# Designing a nanobody against co-chaperonin GroES

The target, co-chaperonin GroES: MATATKKKKAKSGTKLQPLGDRVVLQREESEDKTAGGILLPDAAQDKPARGTIVSVGDGRLLEDGTRSELQVKTGDHVIFSSYAGETFTVNDDELLLMREDDILAVIED

The starting nanobody, numbered sequentially along its chain: QLQLVESGGGLVQAGGSMRLSCAASRNVYLYSIGWHRQAPGKQRELVAKIFVSVIRYADSVKGRFTISRDNTKNTVYLQMNSLKVEDTAVYYCAAFNYADLAEYWGQGTQVTVSS

Structure prediction before any mutation:
Amino acid sequence: MATATKKKKAKSGTKLQPLGDRVVLQREESEDKTAGGILLPDAAQDKPARGTIVSVGDGRLLEDGTRSELQVKTGDHVIFSSYAGETFTVNDDELLLMREDDILAVIED
Amino acid sequence: QLQLVESGGGLVQAGGSMRLSCAASRNVYLYSIGWHRQAPGKQRELVAKIFVSVIRYADSVKGRFTISRDNTKNTVYLQMNSLKVEDTAVYYCAAFNYADLAEYWGQGTQVTVSS
Repeated sequence: MATATKKKKAKSGTKLQPLGDRVVLQREESEDKTAGGILLPDAAQDKPARGTIVSVGDGRLLEDGTRSELQVKTGDHVIFSSYAGETFTVNDDELLLMREDDILAVIED
Repeated sequence: QLQLVESGGGLVQAGGSMRLSCAASRNVYLYSIGWHRQAPGKQRELVAKIFVSVIRYADSVKGRFTISRDNTKNTVYLQMNSLKVEDTAVYYCAAFNYADLAEYWGQGTQVTVSS
């Protein structure tokens, strides 16, 4: 019987907080890749991509000083333009940062 | 607040197989969760992890180890095949959550591969 008898205090080497109406998501892997990792151009370029929201910003600051709430939340499965957003790697995890406006739809399972 | 409990370690002969389990106290679908190992006198290294739908492996275990996740049981598995003496280490389950910048570790389970 192996137990985790101690809560391990979180250590964060990299803090990731989207600003404004930005969200962070992970792109779902495409089935269009070949064994060598070569993407099929016509299959990749025109299809919407899917992903899962893993962090959201605090909302866009409005002229009256309030914040607009985002329409997506952590855990949402979404569809977005396949070339939207900025890709980056943190802790060997590939992530996408984009504005909420780049998200086309929420998939409800 | 997240607890991780490893099981399945022990002694195995080279060329054999073993399956490790990591039971989480809550759903970990949105966590970057997986396995690290530390051999005596060596630094802890990533073995395999799953982050939502994407899986990564260390080069040294590709083709031999398979990570999987059962979200209904909040459990992550590491199937280890074709084990080598070099795989001998303490194996740790670890989870990272980017939404709250939290890192969680289990206590580890010993895997010993004998020739």

All structures and outcomes here are computed rather than measured, with each effect judged by comparing predicted interfaces.

## S53K/V54R

In the binder's CDR2, S53 hydrogen-bonds to target Q26, while V54 rests against target Q26 and E29. Making both basic is predicted to be advantageous, and this variant becomes the working design.

The binder repositions. K53 forms a salt bridge with target E28, and R54 pairs with target E29 and E94 while bonding to the backbone of R27. Charge complementarity probably helps, though neither mutation can be credited alone.

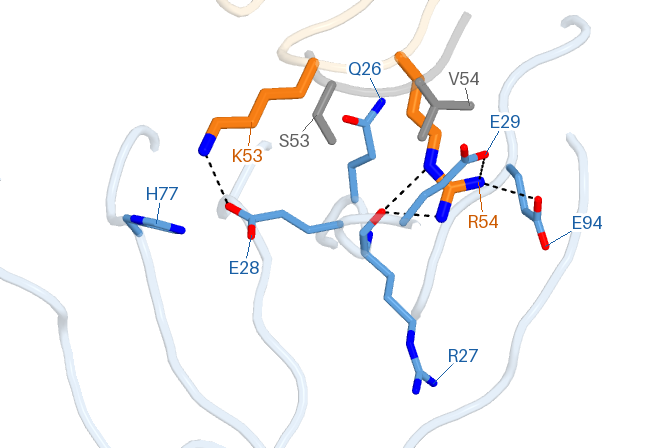
S53K/V54R near target Q26, R27, E28, E29 and E94, with old side chains gray, new ones orange and target residues blue. Dashes in these pictures mark polar contacts in a single prediction; the discussion ignores those that don't recur across predictions.

## F51N/V52N/F96G

Binder F51 lies against target V54, D93 and L95, V52 touches target Q26 and T52, and F96 grazes target T14 and N91. The combination is predicted to be severely damaging.

No reliable pose emerges. Removing so much hydrophobic surface may leave little to seat against the target's strands.

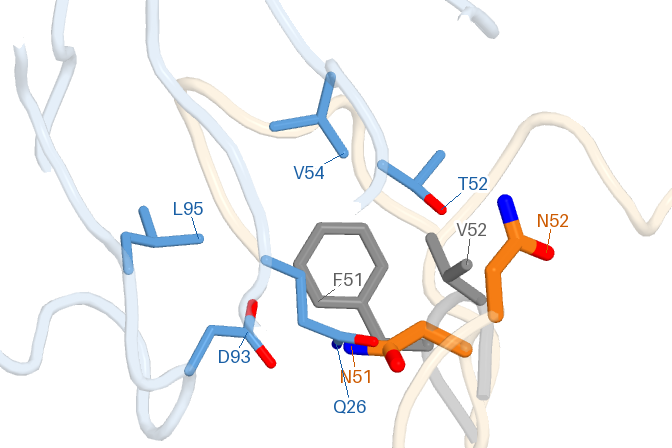
F51N and V52N laid onto the earlier pose, near target Q26, T52, V54, D93 and L95.

## Y31D/V52I/K53S

Binder Y31 has no steady partner, V52 touches target Q26 and T52, and K53 pairs with target E28. These mutations are predicted to be advantageous together, and all are kept.

D31 also lacks a steady contact, and I52 keeps valine's partners. S53 trades the salt bridge for its original side-chain bond to target Q26, while F51 loses target L95. The cause of the gain is unclear, but the E28 bridge appears dispensable.

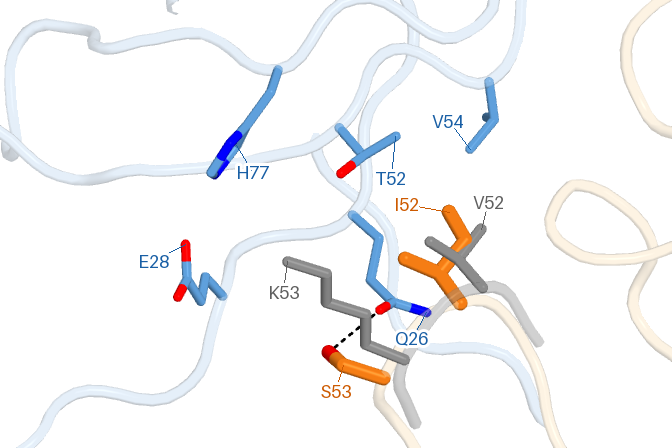
V52I and K53S near target Q26, E28 and T52.

## R56K

R56, in the binder's CDR2, leans on target D92 and forms a salt bridge with it. Lysine is predicted to be tolerated, with no real gain, so R56 stays.

K56 preserves the bridge, and binder K49 adds a bond to the backbone of target D92. Either positive side chain seems to serve.

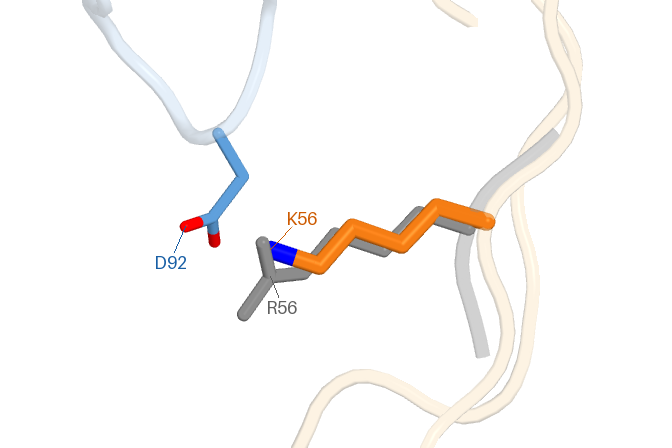
R56K beside target D92.

## F51L

Binder F51 contacts target V54 and D93, and its backbone bonds to target Q26. Leucine is predicted to be advantageous and joins the working design.

L51 retains target Q26 and D93 but loses V54. Framework L46 now touches target D92, while R56 stops packing there. The smaller side chain may let the surrounding surfaces settle together better.

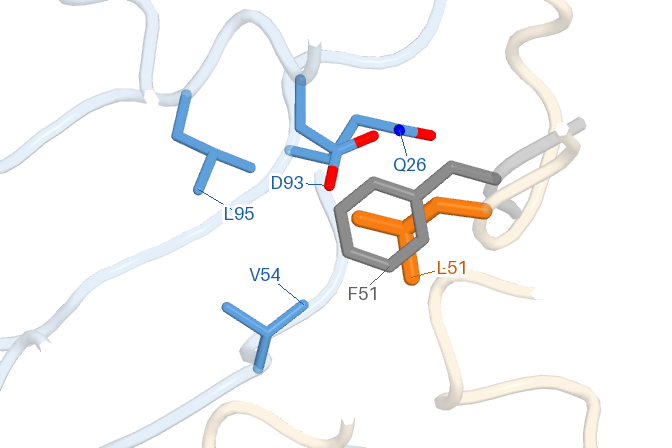
F51L among target Q26, V54, D93 and L95.

## L51I

Binder L51 sits against target D93, with its backbone bonded to target Q26. Its isomer, isoleucine, is predicted to be strongly damaging.

I51 keeps both contacts, but the binder moves. S32 loses target D93, L46 loses D92 and K49 loses the N91 backbone, despite new packing by binder Y29 and F96. Branching next to the backbone may fit poorly here, as both leucine and phenylalanine branch farther out.

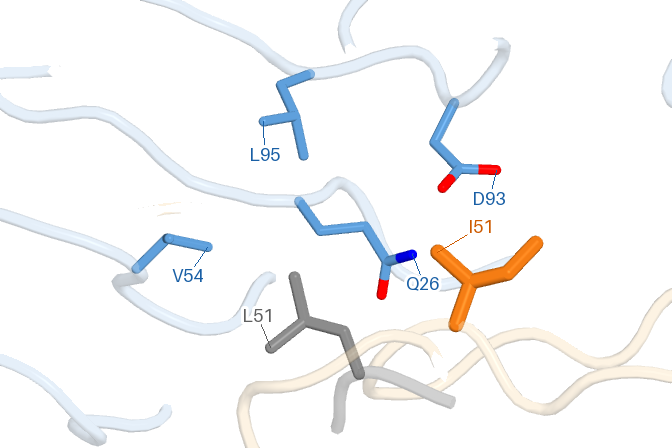
L51I among target Q26, V54, D93 and L95.

## K49N/S53L/R54K

Binder K49, in CDR2, contacts target N91 and D92 and forms a salt bridge with D93. S53 bonds to target Q26, and R54 engages target Q26, R27 and E94. The prediction for this variant is heavily damaging.

In an altered pose, N49 offers only a hydrogen bond to target D93. L53 touches target E28, and K54 pairs with target E29 instead of E94. Losing the charge at 49 is one plausible cause.

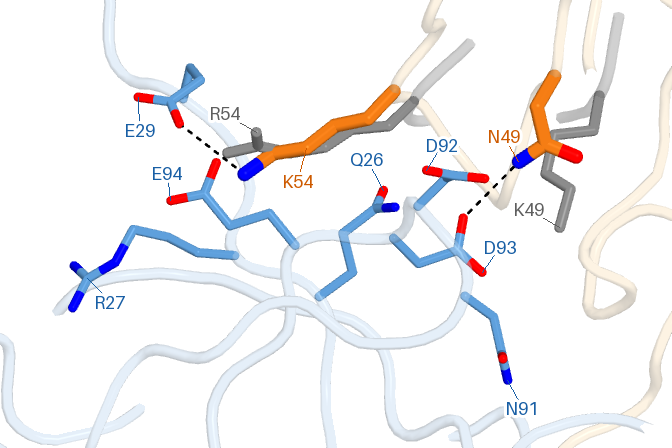
K49N and R54K near target Q26, E29, N91, D92, D93 and E94.

## K49Y

Here binder K49 changes alone, at its site against target N91, D92 and D93. Tyrosine is predicted to be severely damaging.

The binder cannot be placed with confidence. A bulky, neutral ring probably cannot replace a flexible, positive side chain at this acidic turn.

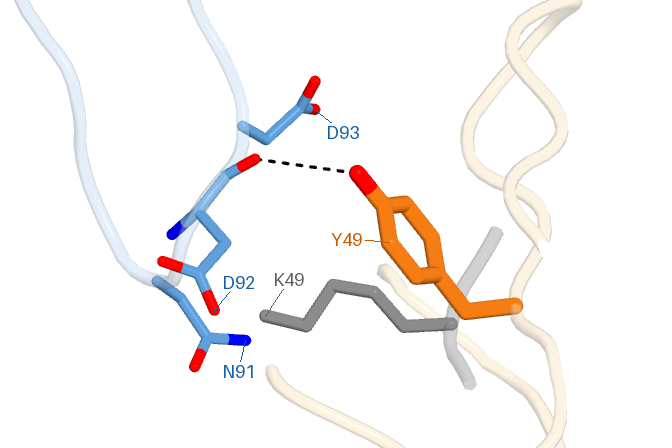
K49Y beside target N91, D92 and D93.

## L30D/Y98R

L30, in the binder's CDR1, touches target T74 and G75. Y98, in CDR3, nestles among target V54, V90, D93 and L95, hydrogen-bonding to N91, D93 and the V90 backbone. Together the mutations are predicted to be highly damaging.

No dependable complex results. Both put charges where uncharged side chains packed, likely at a cost in desolvation.

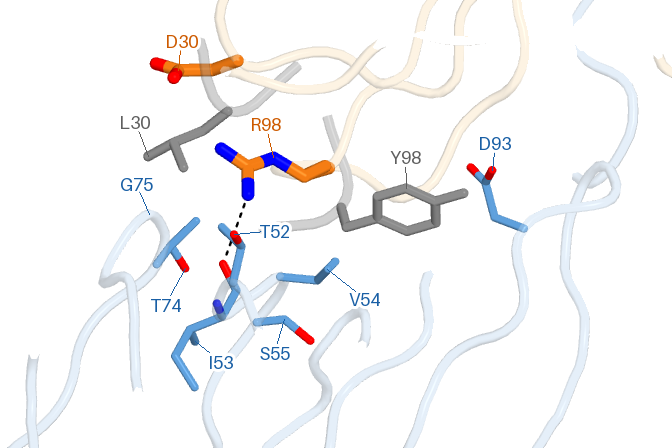
L30D/Y98R near target V54, T74, G75 and D93.

## A99L/L101I

In the binder's CDR3, A99 touches target T74, and L101 lies along target K15 and L16. This pair is predicted to be very damaging.

The pose becomes uncertain, leaving no contacts to explain the result. Added bulk at 99 or altered branching at 101 could be responsible.

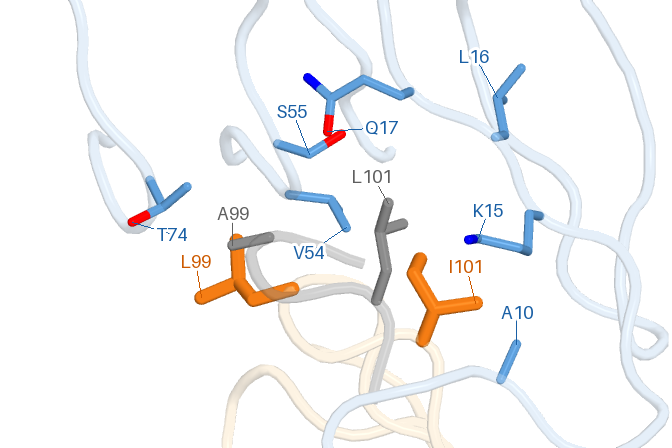
A99L/L101I near target K15, L16 and T74.

## F96H

Binder F96, in CDR3, rests on target G13. Histidine is predicted to be tolerated without improving matters, so the working design keeps F96.

H96 adds packing and a backbone hydrogen bond at target T14. As the binder shifts, Y98 gains target T14 and L16 but loses N91, while binder L46 and L101 each lose packing. Gains and losses appear to cancel.

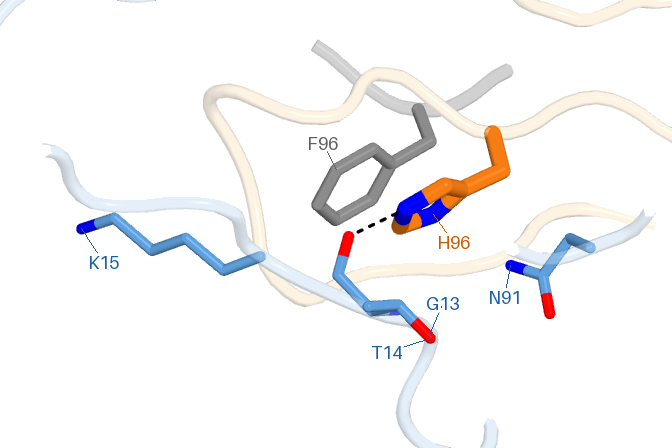
F96H near target G13, T14, K15 and N91.

## L30M/R54M

Binder L30 contacts target T74 and G75. R54 engages target Q26, R27 and E94, though it also approaches the positive target K33. Methionine at both positions is predicted to be damaging.

M30 touches target T52, V54 and G75, whereas M54 retains only target Q26. Binder R56 also loses its bond to target D92. The missing polar contacts probably outweigh any relief from repulsion.

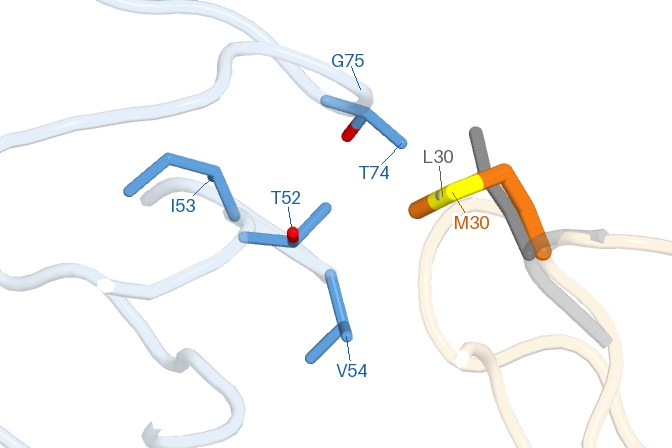
L30M near target T52, V54, T74 and G75.

## K49N/F96N/A99W

Binder K49 holds the target's N91–D93 turn, F96 touches target G13, and A99 touches target T74. Replacing all three is predicted to be strongly damaging.

The binder moves, with W99 still on target T74 but N49 and N96 hardly reaching the target. The lost salt bridge to target D93 is again a suspect, although tryptophan's bulk may contribute.

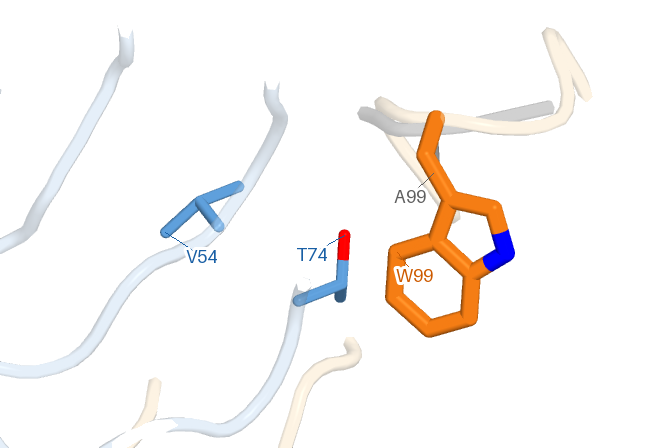
A99W near target V54 and T74, with the old binder laid onto the new pose.

## K49R/I52N

Binder K49 pairs with target D93, and I52 sits against target Q26 and T52. This variant is predicted to be severely damaging.

It has no trustworthy pose, even with the positive charge preserved. Arginine may fit poorly, or position 52 may need a hydrophobic side chain; the pair cannot distinguish these explanations.

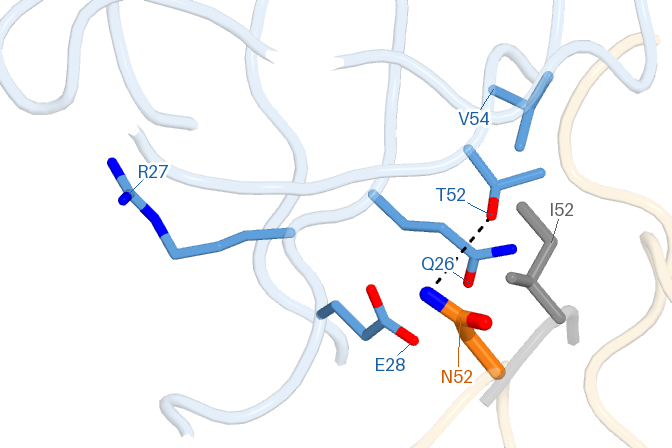
I52N near target Q26, E28 and T52.

## R56L

In the working design, R56 hydrogen-bonds to the backbone of target D92. Leucine here is predicted to be highly damaging.

L56 finds no lasting partner, and the displaced binder loses contacts from S32, L46 and K49 to the target's N91–D93 turn. Since lysine is tolerated, a long, positive side chain probably helps hold the binder at this acidic site.

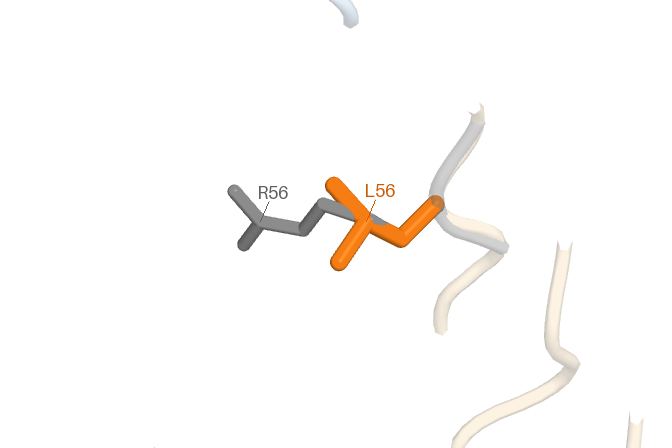
R56L with the old binder laid onto the new pose and no target residue close enough to draw.

## S32Y/F96H

Binder S32, in CDR1, hydrogen-bonds to target D93, and F96 touches target G13. The two mutations are predicted to be heavily damaging.

In the shifted complex, Y32 presses on target D93 and bonds to Q26, H96 only grazes D93, and K49 loses its contacts with target N91 and D92. Because F96H alone is tolerated, crowding by tyrosine is the likelier cause.

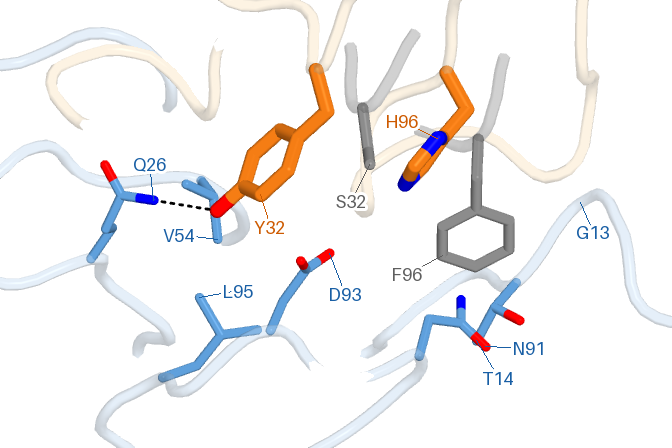
S32Y/F96H near target G13, Q26, N91 and D93.

## I52L/F96H/Y98W

Binder I52 contacts target Q26 and T52, F96 meets target G13, and Y98 packs and bonds around target V90, N91 and D93. The prediction is a strongly damaging effect.

L52 keeps the same partners, and H96 scarcely reaches the target. W98 retains the packing but loses the hydrogen bonds to target V90 and N91, gaining one to S55. Binder L30 and R56 also lose contacts. Tyrosine's hydroxyl may matter, though I52L could share the blame.

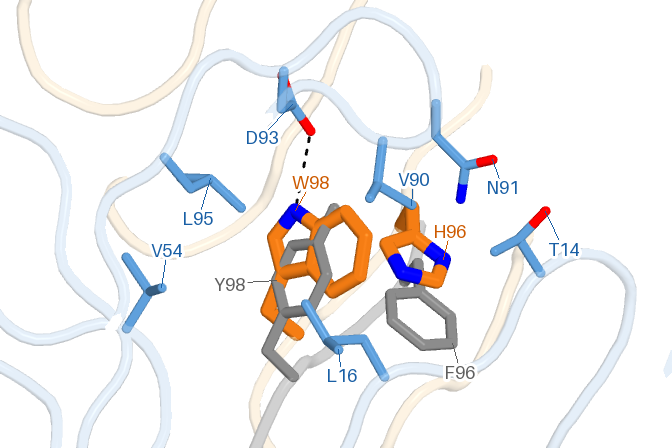
Y98W and F96H near target V54, V90, N91, D93 and L95.

## S32K/I52V/R56H

Binder S32 bonds to target D93, I52 touches target Q26 and T52, and R56 bonds to the target's D92 backbone. This combination is predicted to be severely damaging.

No convincing pose is found. Valine serves at 52 in earlier designs, so suspicion falls on the longer side chain at 32 and the shorter, mostly neutral one at 56.

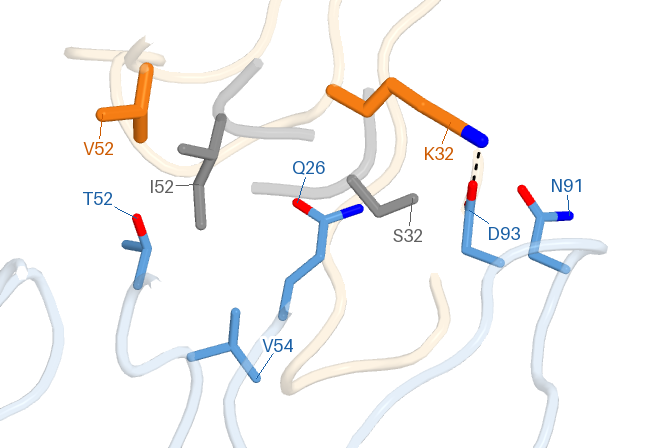
S32K and I52V near target Q26, T52, N91 and D93.

## Y31D/F51L/V52I/V54R

The best design overall is the working design reached with F51L: QLQLVESGGGLVQAGGSMRLSCAASRNVYLDSIGWHRQAPGKQRELVAKILISRIRYADSVKGRFTISRDNTKNTVYLQMNSLKVEDTAVYYCAAFNYADLAEYWGQGTQVTVSS

It carries Y31D/F51L/V52I/V54R, with position 53 back to serine. Together these mutations are predicted to be strongly advantageous over the start, although the modelled interface is only moderately confident.

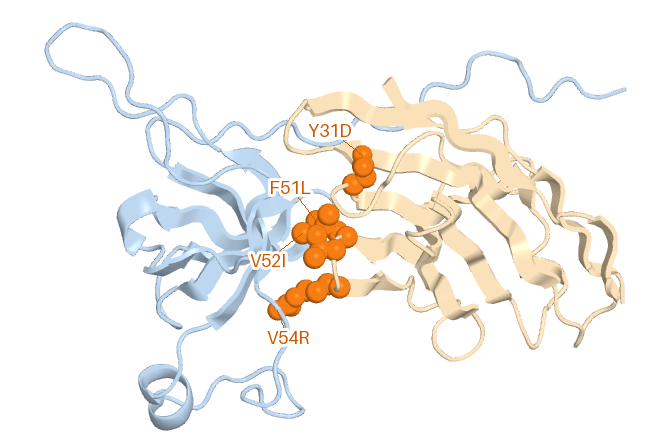
The final complex, with the target pale blue, the binder pale orange and the side chains of Y31D/F51L/V52I/V54R as orange spheres.

## What this target wants from a binder

The predictions favor a binder that surrounds the target's acidic N91–D93 turn with lysine at 49, arginine or lysine at 56, and probably a small hydrogen-bonding residue at 32. At binder position 51 they prefer leucine to phenylalanine and strongly disfavor isoleucine, so shape appears to count alongside hydrophobicity.

Evidence elsewhere comes from combined mutations and is less certain. It favors binder I52 and S53 against target Q26, with R54 reaching the nearby glutamates. Binder Y98 supplies both a ring for the target's V54, V90 and L95 and a hydroxyl for hydrogen bonding, while binder L30, A99 and L101 provide nonpolar packing around it.

The predictions argue against removing the positive charges at 49 and 56 and, more tentatively, against enlarging 32 or 99, making 51 and 52 polar, or charging 30 and 98.